# Fitting a nanobody to FtsK

A tyrosine sits beside a proline on a strand of our target, close to a helix that presents two acidic side chains. This surface belongs to the DNA translocase FtsK of *Francisella tularensis*, and our binder is a nanobody. All structures and binding effects here, however plausible, are computed rather than measured.

Target sequence, possibly a single domain: KQTVIPQAQIDETSSLLEKTLNDFNINAKVVAAYPGPLITRYEIDLARGTKVSKLTNISQDLARALSTTAVRVVEVIPGKPYVGLELPNP

Starting nanobody: QVQLVESGGGLVQPGGSLRLSCAASGFTIRYNRMTWVRQAPGKGPEWIAVIVGDVPENRTDSTKGRFTISRDNAKNTLYLQMTSLKPEDTALYYCAKIIHPDDDDYYRGPGTQVTVSS

The predicted pose of the binder on its target:
Amino acid sequence: KQTVIPQAQIDETSSLLEKTLNDFNINAKVVAAYPGPLITRYEIDLARGTKVSKLTNISQDLARALSTTAVRVVEVIPGKPYVGLELPNP
Amino acid sequence: QVQLVESGGGLVQPGGSLRLSCAASGFTIRYNRMTWVRQAPGKGPEWIAVIVGDVPENRTDSTKGRFTISRDNAKNTLYLQMTSLKPEDTALYYCAKIIHPDDDDYYRGPGTQVTVSS
């Protein structure tokens, strides 16, 4: 199965996500990106002690900063200690 | 363009050690789940280890404790440190960038041959 979003764009978005979250005082690292046909899920490792609600509360501000229509927070990824951020594919 | 090039394979005696390298280009390994896979002639692929966010996970019991996956994010390079090598470790070793773990979708390099023989 081929991705519909270029790898270079996925890498740019990953870097921008980390920088943007840091600007909102959220210490986070992108650890994986899974492109789908309509959305791409970025898996985020939050610094220990960071509440997931911090991401949820700023999701609209994140969308604006990332120049995208929406950012969806996936609070629980089964079997993984990461949270997800889902961005629409351009 | 995504490209993976493995190196460091060769002929080694039982009990020996070898370090495989995988140079990645066209993507940033730090943002991706990376893995090492081996395939012996006439056998299916065997997933050795995966690394996510600098956290390694062993996937094959026969190599646990002997093979260590790691990466150097600054050099965009993945490594497999192999020790206590056995003849049954003889295989083509390749690194892979996982695209979709649920679909077994990945990019891989051409691989590097490891032969463990007296």

Numbering runs sequentially along each chain, not by an antibody scheme. The binder's CDR1 loop lies along the target's helix, from Gln7 to Glu18, and reaches the neighboring strand. CDR2 rests on the target's Val31 and Tyr82, while CDR3 meets its Tyr34 and Pro35. Each round makes one edit to the incumbent, the best design so far.

## Round 1: Tyr31His

The binder's Tyr31, in CDR1, rests against the target's Ser14, Ser15 and Val30. With Tyr31His, the binder is predicted to hold the target far less tightly, and tyrosine stays. No reliable pose emerges. Histidine's smaller, more polar ring may fill this spot between helix and strand poorly.

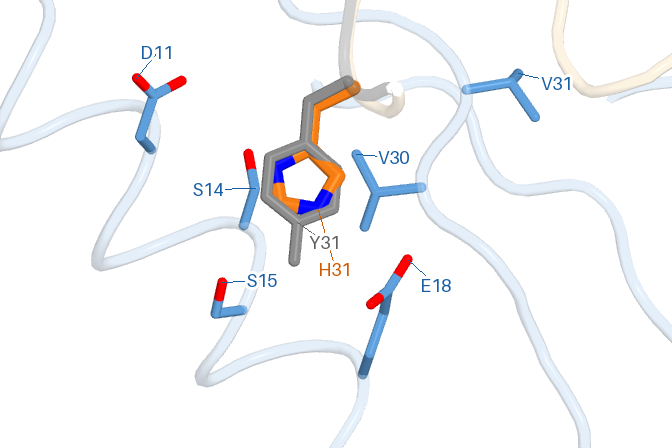
Tyr31His, with the old side chain gray, the new one orange, and target residues including Ser14, Ser15 and Val30 blue. The close-ups each come from a single predicted structure, whose polar contacts are dashed; the text follows the consensus of the predictions, so the two can differ.

## Round 2: Ile99Trp

In CDR3, Ile99 only grazes the target's Ala33, Tyr34 and Pro35. After Ile99Trp, predicted binding holds about steady versus the incumbent, which stays. Tryptophan settles against Pro35, but two hydrogen bonds disappear: binder Arg33 to target Tyr34, and binder His100 to the Pro35 backbone. Gain and loss may cancel.

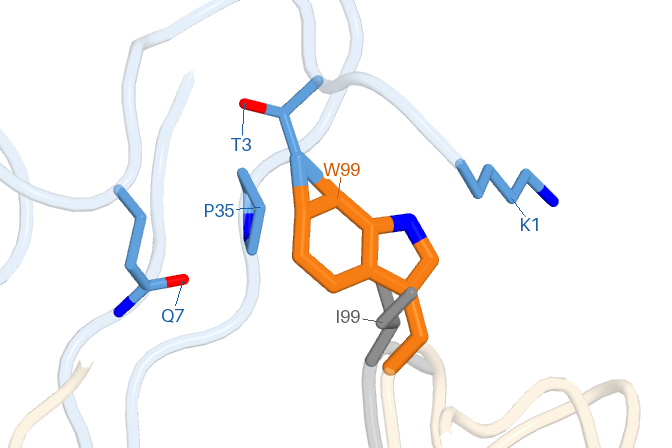
Ile99Trp, with the target's Lys1, Thr3, Gln7 and Pro35.

## Round 3: Tyr31Thr

This edit puts a short, branched alcohol in place of the ring lying on the target's Ser14, Ser15 and Val30. Tyr31Thr versus the incumbent: a large predicted advantage to the incumbent. The variant cannot be placed with confidence, and a hydroxyl seems no substitute for the ring.

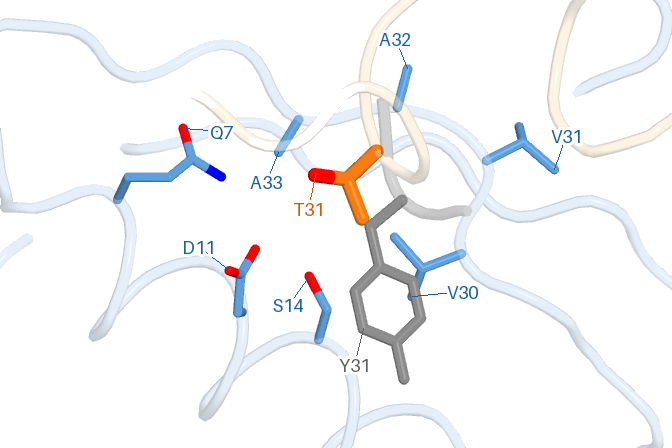
Tyr31Thr among target residues including Asp11, Ser14 and Val30.

## Round 4: Phe27Trp

Phe27, in CDR1, leans on the target's Gln7. The modelled interaction between the target and the Phe27Trp variant suffers, so the edit is dropped. There is no dependable pose to inspect, but the double ring may be too bulky here.

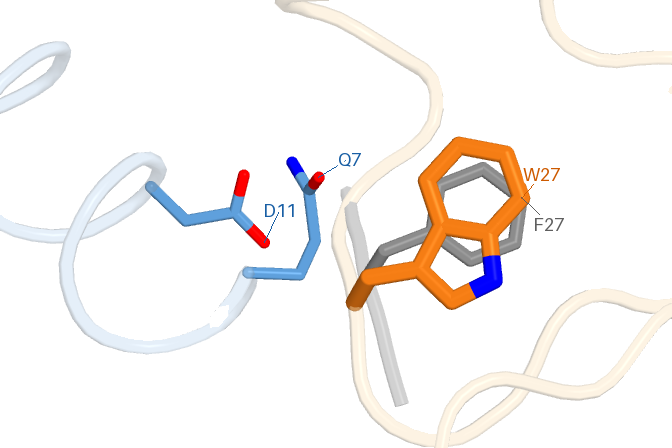
Phe27Trp beside the target's Gln7 and Asp11.

## Round 5: Tyr31Phe

This edit removes the hydroxyl from the ring that contacts the target's Ser14, Ser15 and Val30. With Tyr31Phe, the binder is expected to bind more tightly, and it becomes the incumbent.

Phe31 keeps those contacts, adds the target's Asp11, and forms a backbone-to-backbone hydrogen bond with its Ala32. The binder's Arg33 also no longer sits close to the target's similarly charged Lys80. Burying a hydroxyl is costly unless it finds a partner, so the plain ring probably seats more easily.

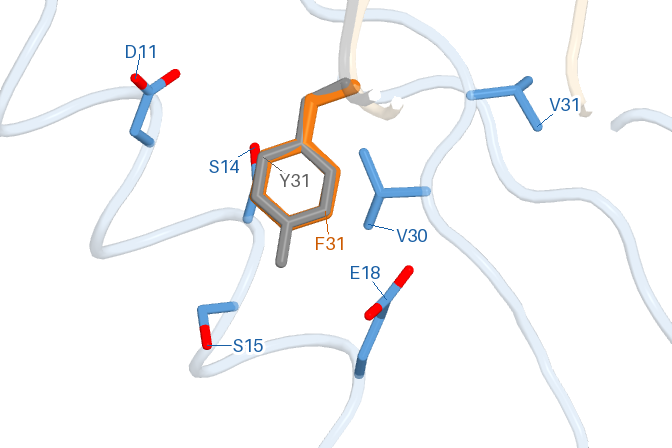
Tyr31Phe among target residues including Asp11, Ser14, Ser15 and Val30.

## Round 6: Lys97Arg

In the incumbent, Lys97 of CDR3 just brushes the target's Gln7. After Lys97Arg, computed binding deteriorates, and lysine stays.

Arginine hydrogen-bonds to Gln7, which the binder's Val2 now touches too. However, binder Phe31 loses its backbone bond to target Ala32, and binder Arg33 again approaches target Lys80. These costs may outweigh the local gain.

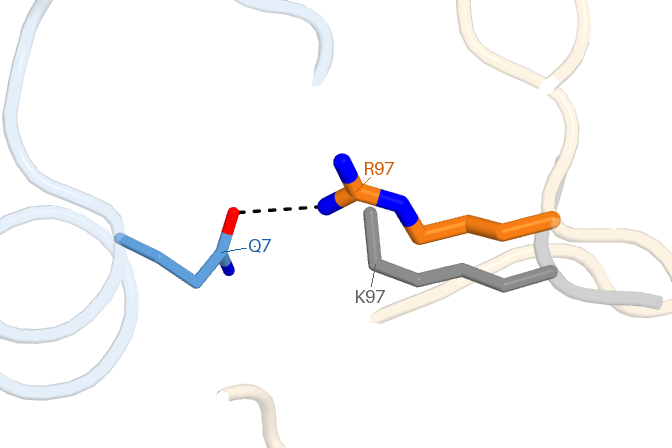
Lys97Arg beside the target's Gln7.

## Round 7: Phe27Tyr

Here a hydroxyl is added to the CDR1 ring that rests on the target's Gln7. Phe27Tyr versus the incumbent: roughly a tie in predicted binding, so phenylalanine remains. Tyrosine makes the same contact, and its hydroxyl apparently adds little.

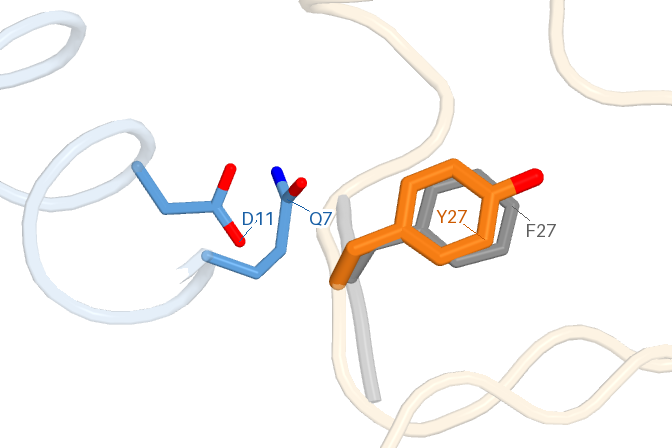
Phe27Tyr with the target's Gln7 and Asp11.

## Round 8: Phe27Ala

Now the ring against the target's Gln7 is removed, leaving a methyl group. The predicted interaction between the target and the Phe27Ala variant is essentially unaffected, and the incumbent stands.

Alanine still touches Gln7, which gains a contact with binder Val2 and a hydrogen bond from binder Asn32, although binder Arg33 nears the target's Lys80. The ring seems dispensable, perhaps because its neighbors compensate.

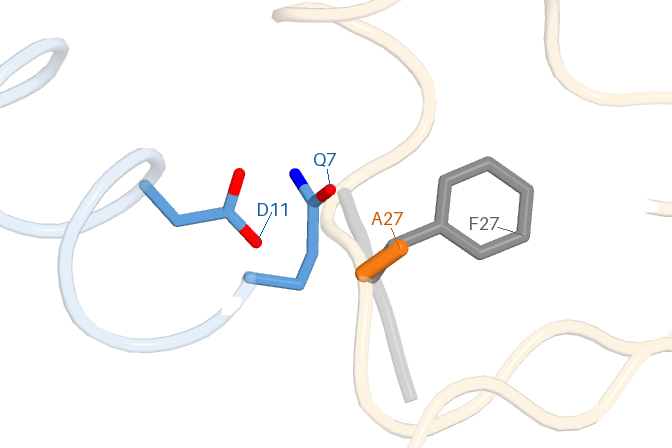
Phe27Ala near the target's Gln7 and Asp11.

## Round 9: Thr28Ile

Thr28, in CDR1, hydrogen-bonds to the target's Asp11 through both backbone and side chain. With Thr28Ile, the binder is predicted to bind more tightly, and the edit is carried forward.

Isoleucine keeps the backbone bond and trades the other for packing against Asp11. Hydrogen bonds at a surface compete with water, so a larger nonpolar side chain with threonine's branching may be worth more.

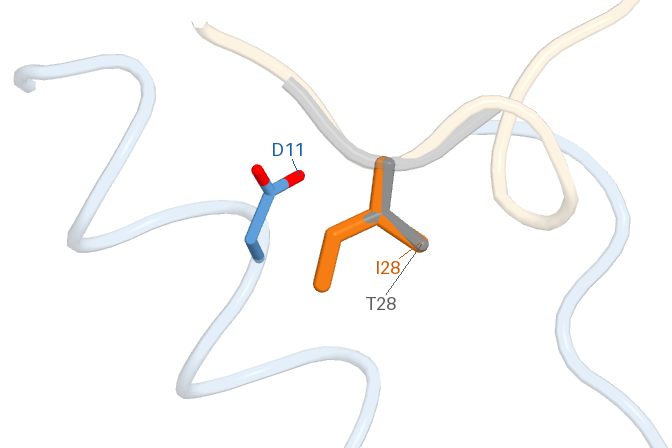
Thr28Ile beside the target's Asp11.

## Round 10: Phe27Leu

An aliphatic side chain replaces the ring touching the target's Gln7. After Phe27Leu, modelled binding stays about level with the incumbent, and the edit is not kept. Leucine and the binder's Val2 both contact Gln7, while the binder's Asn32 gains hydrogen bonds to target Gln7 and Asp11. Extra contacts need not improve a prediction.

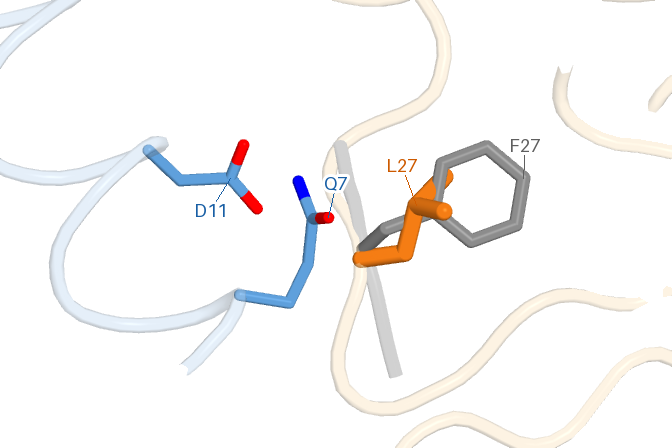
Phe27Leu with the target's Gln7 and Asp11.

## Round 11: Ile28Tyr

The binder's Ile28 lies against the target's Asp11 and bonds to it through the backbone. Ile28Tyr versus the incumbent: predicted advantage to the incumbent. Tyrosine retains both interactions, but binder Arg33 comes close to target Lys80. That repulsion, or a poorer fit for the long ring, may be responsible.

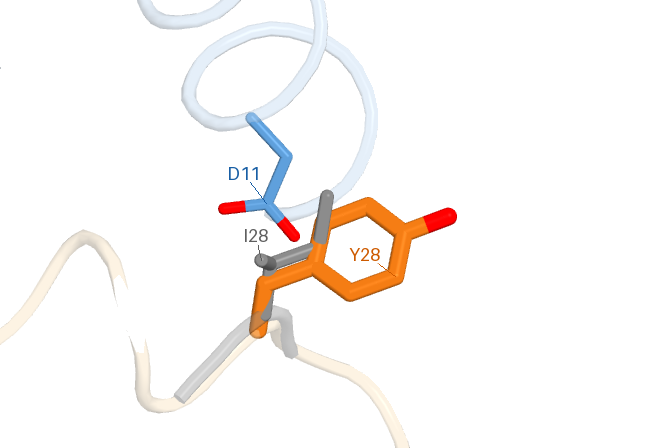
Ile28Tyr next to the target's Asp11.

## Round 12: Pro101Leu

Pro101, in CDR3, sits against the target's Tyr34. The computed interaction between the target and the Pro101Leu variant suffers, so proline stays.

Leucine still meets Tyr34, and the binder's Val2 and Lys97 engage target Gln7, while binder Arg33 approaches target Lys80. Proline restricts the backbone, so it may support a loop shape that leucine cannot hold.

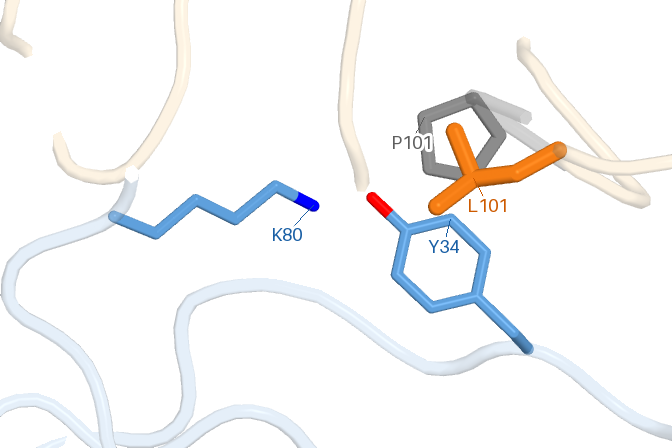
Pro101Leu with the target's Tyr34 and Lys80.

## Round 13: Phe31Thr

The binder's Phe31 now contacts the target's Asp11, Ser14, Ser15, Glu18 and Val30, and shares a backbone hydrogen bond with its Ala32. With Phe31Thr, the binder is expected to bind far less tightly, and the edit is discarded. No trustworthy pose results. As in round 3, threonine is probably too small to span helix and strand.

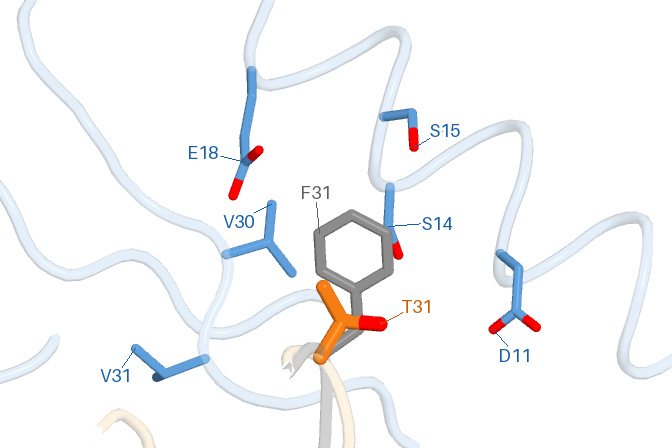
Phe31Thr among target residues including Ser14, Glu18 and Val30.

## Round 14: Phe31Asn

A small polar amide replaces the same ring, which bridges the target's helix and its Val30. After Phe31Asn, predicted binding deteriorates sharply versus the incumbent, which stays. The pose is uncertain. Asparagine could in principle bond to the target's serines, but this spot seems to call for a broad nonpolar surface.

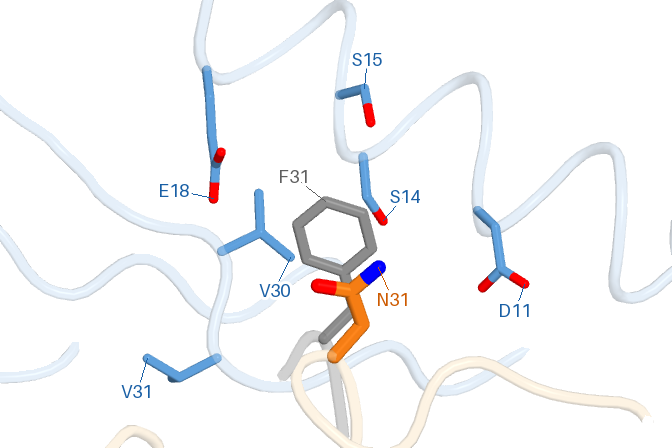
Phe31Asn with target residues including Ser14, Ser15 and Val30.

## Round 15: Arg30Phe

Arg30, in CDR1, forms a salt bridge with the target's Glu18. Arg30Phe versus the incumbent: a large computed advantage to the incumbent. The variant has no convincing placement. Phenylalanine cannot pair with a carboxylate, which suggests that the salt bridge helps anchor the loop.

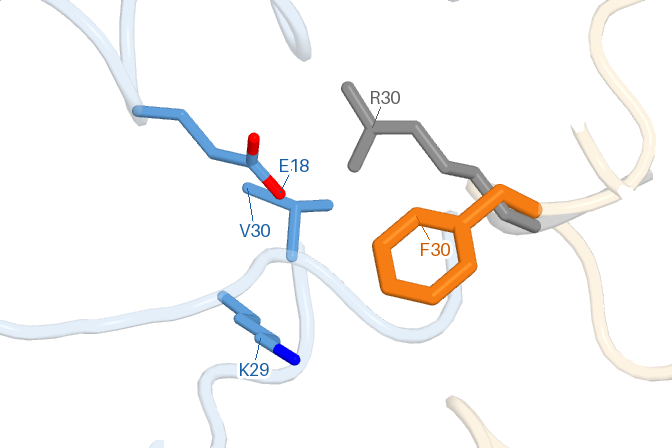
Arg30Phe near the target's Glu18, Lys29 and Val30.

## Round 16: Asp103Gly

Asp103, in CDR3, has no lasting contact with the target. The predicted interaction between the target and the Asp103Gly variant benefits, making this the new incumbent.

Glycine makes no lasting contact either. Elsewhere, binder Val2 touches target Gln7 and binder Lys97 hydrogen-bonds to it, while binder Arg33 loses its hydrogen bond to target Tyr34 and its salt bridge with target Glu43. These exchanges do not clearly explain the gain; added flexibility or the lost charge may let the loop settle differently.

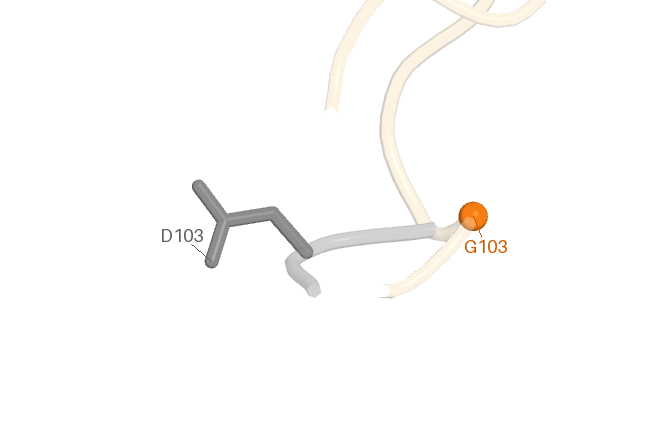
Asp103Gly, with the old binder laid onto the new pose and no target residue near enough to draw.

## Round 17: Arg33Met

Arg33, in CDR1, now only skims the target's Val31, Ala32 and Tyr34. With Arg33Met, the binder is predicted to bind less tightly, so arginine remains. Methionine skims the same residues, and binder Ile99 gains contact with target Pro35. The contacts leave this loss unexplained.

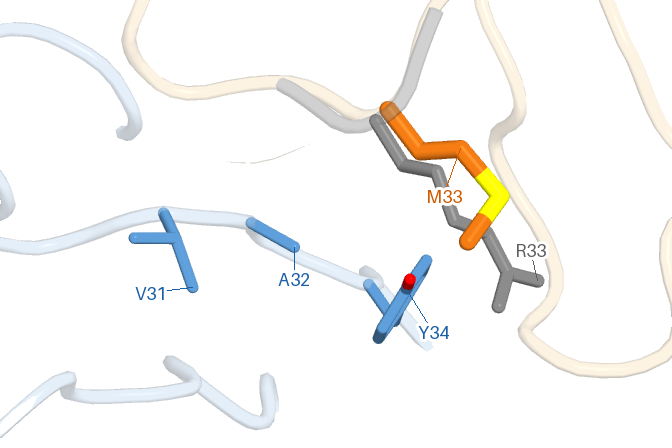
Arg33Met beside the target's Val31, Ala32 and Tyr34.

## Round 18: Tyr107Thr

Tyr107, in CDR3, rests on the target's Lys1 and hydrogen-bonds to the backbone of its Lys1 and Gln2. After Tyr107Thr, computed binding holds roughly steady, and the incumbent stays. Threonine has no persistent contact with the target. Chain ends are often mobile, so holding this one may be worth little.

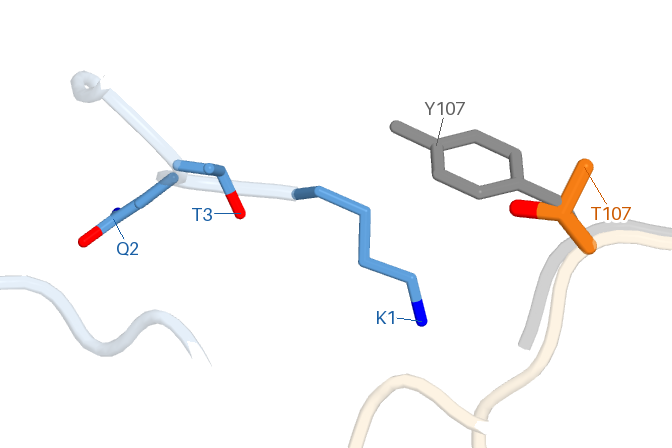
Tyr107Thr with the target's Lys1, Gln2 and Thr3.

## Round 19: Ile28Thr

This edit restores the original residue where Ile28 contacts the target's Asp11 through side chain and backbone. Ile28Thr versus the incumbent: predicted advantage to the incumbent.

Threonine keeps the backbone bond and regains its side-chain bond to Asp11, but binder Phe31 loses contact with target Glu18. This agrees with round 9 and suggests that isoleucine also helps seat the nearby ring.

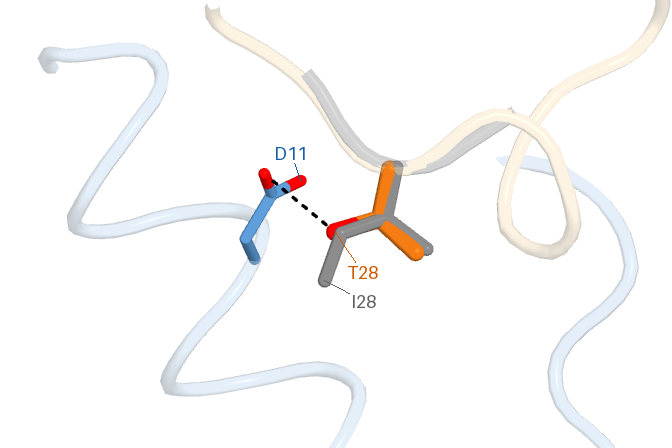
Ile28Thr beside the target's Asp11.

## The resulting design

The best design comes from round 16 and carries Thr28Ile, Tyr31Phe and Asp103Gly. It is predicted to bind far better than the starting nanobody, with a confidently modelled interface.

Final sequence: QVQLVESGGGLVQPGGSLRLSCAASGFIIRFNRMTWVRQAPGKGPEWIAVIVGDVPENRTDSTKGRFTISRDNAKNTLYLQMTSLKPEDTALYYCAKIIHPDGDDYYRGPGTQVTVSS

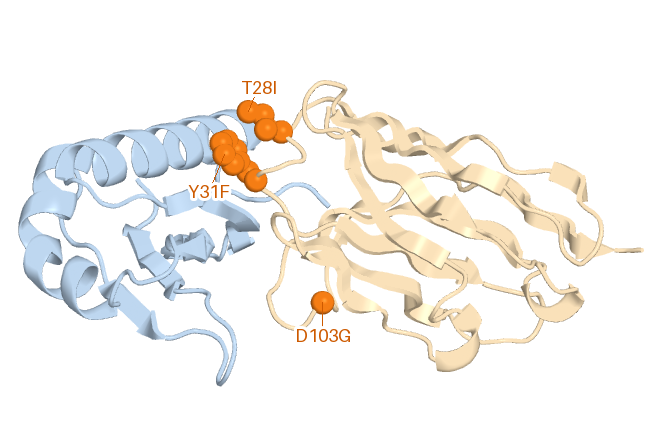
The whole final complex, with the target pale blue, the binder pale orange, and side chains that differ from the start as orange spheres.

## What this target wants

The predictions favor an interface carried by the binder's CDR1. Position 31 does best with phenylalanine, lying between the target's helix and strand. Position 30 favors arginine, paired with the target's Glu18, and position 28 favors branched, nonpolar isoleucine against its Asp11.

In the binder's CDR3, the predictions prefer proline at 101, against the target's Tyr34, lysine over arginine at 97, and glycine over aspartate at 103. Binder position 27 accepts alanine, leucine or tyrosine, and Tyr107 can give up its contacts at little computed cost.

Above all, the predictions argue against smaller polar residues at binder position 31 and against trading Arg30's charge for a nonpolar ring. They also disfavor tryptophan at 27, tyrosine or threonine at 28, and methionine in place of the binder's Arg33.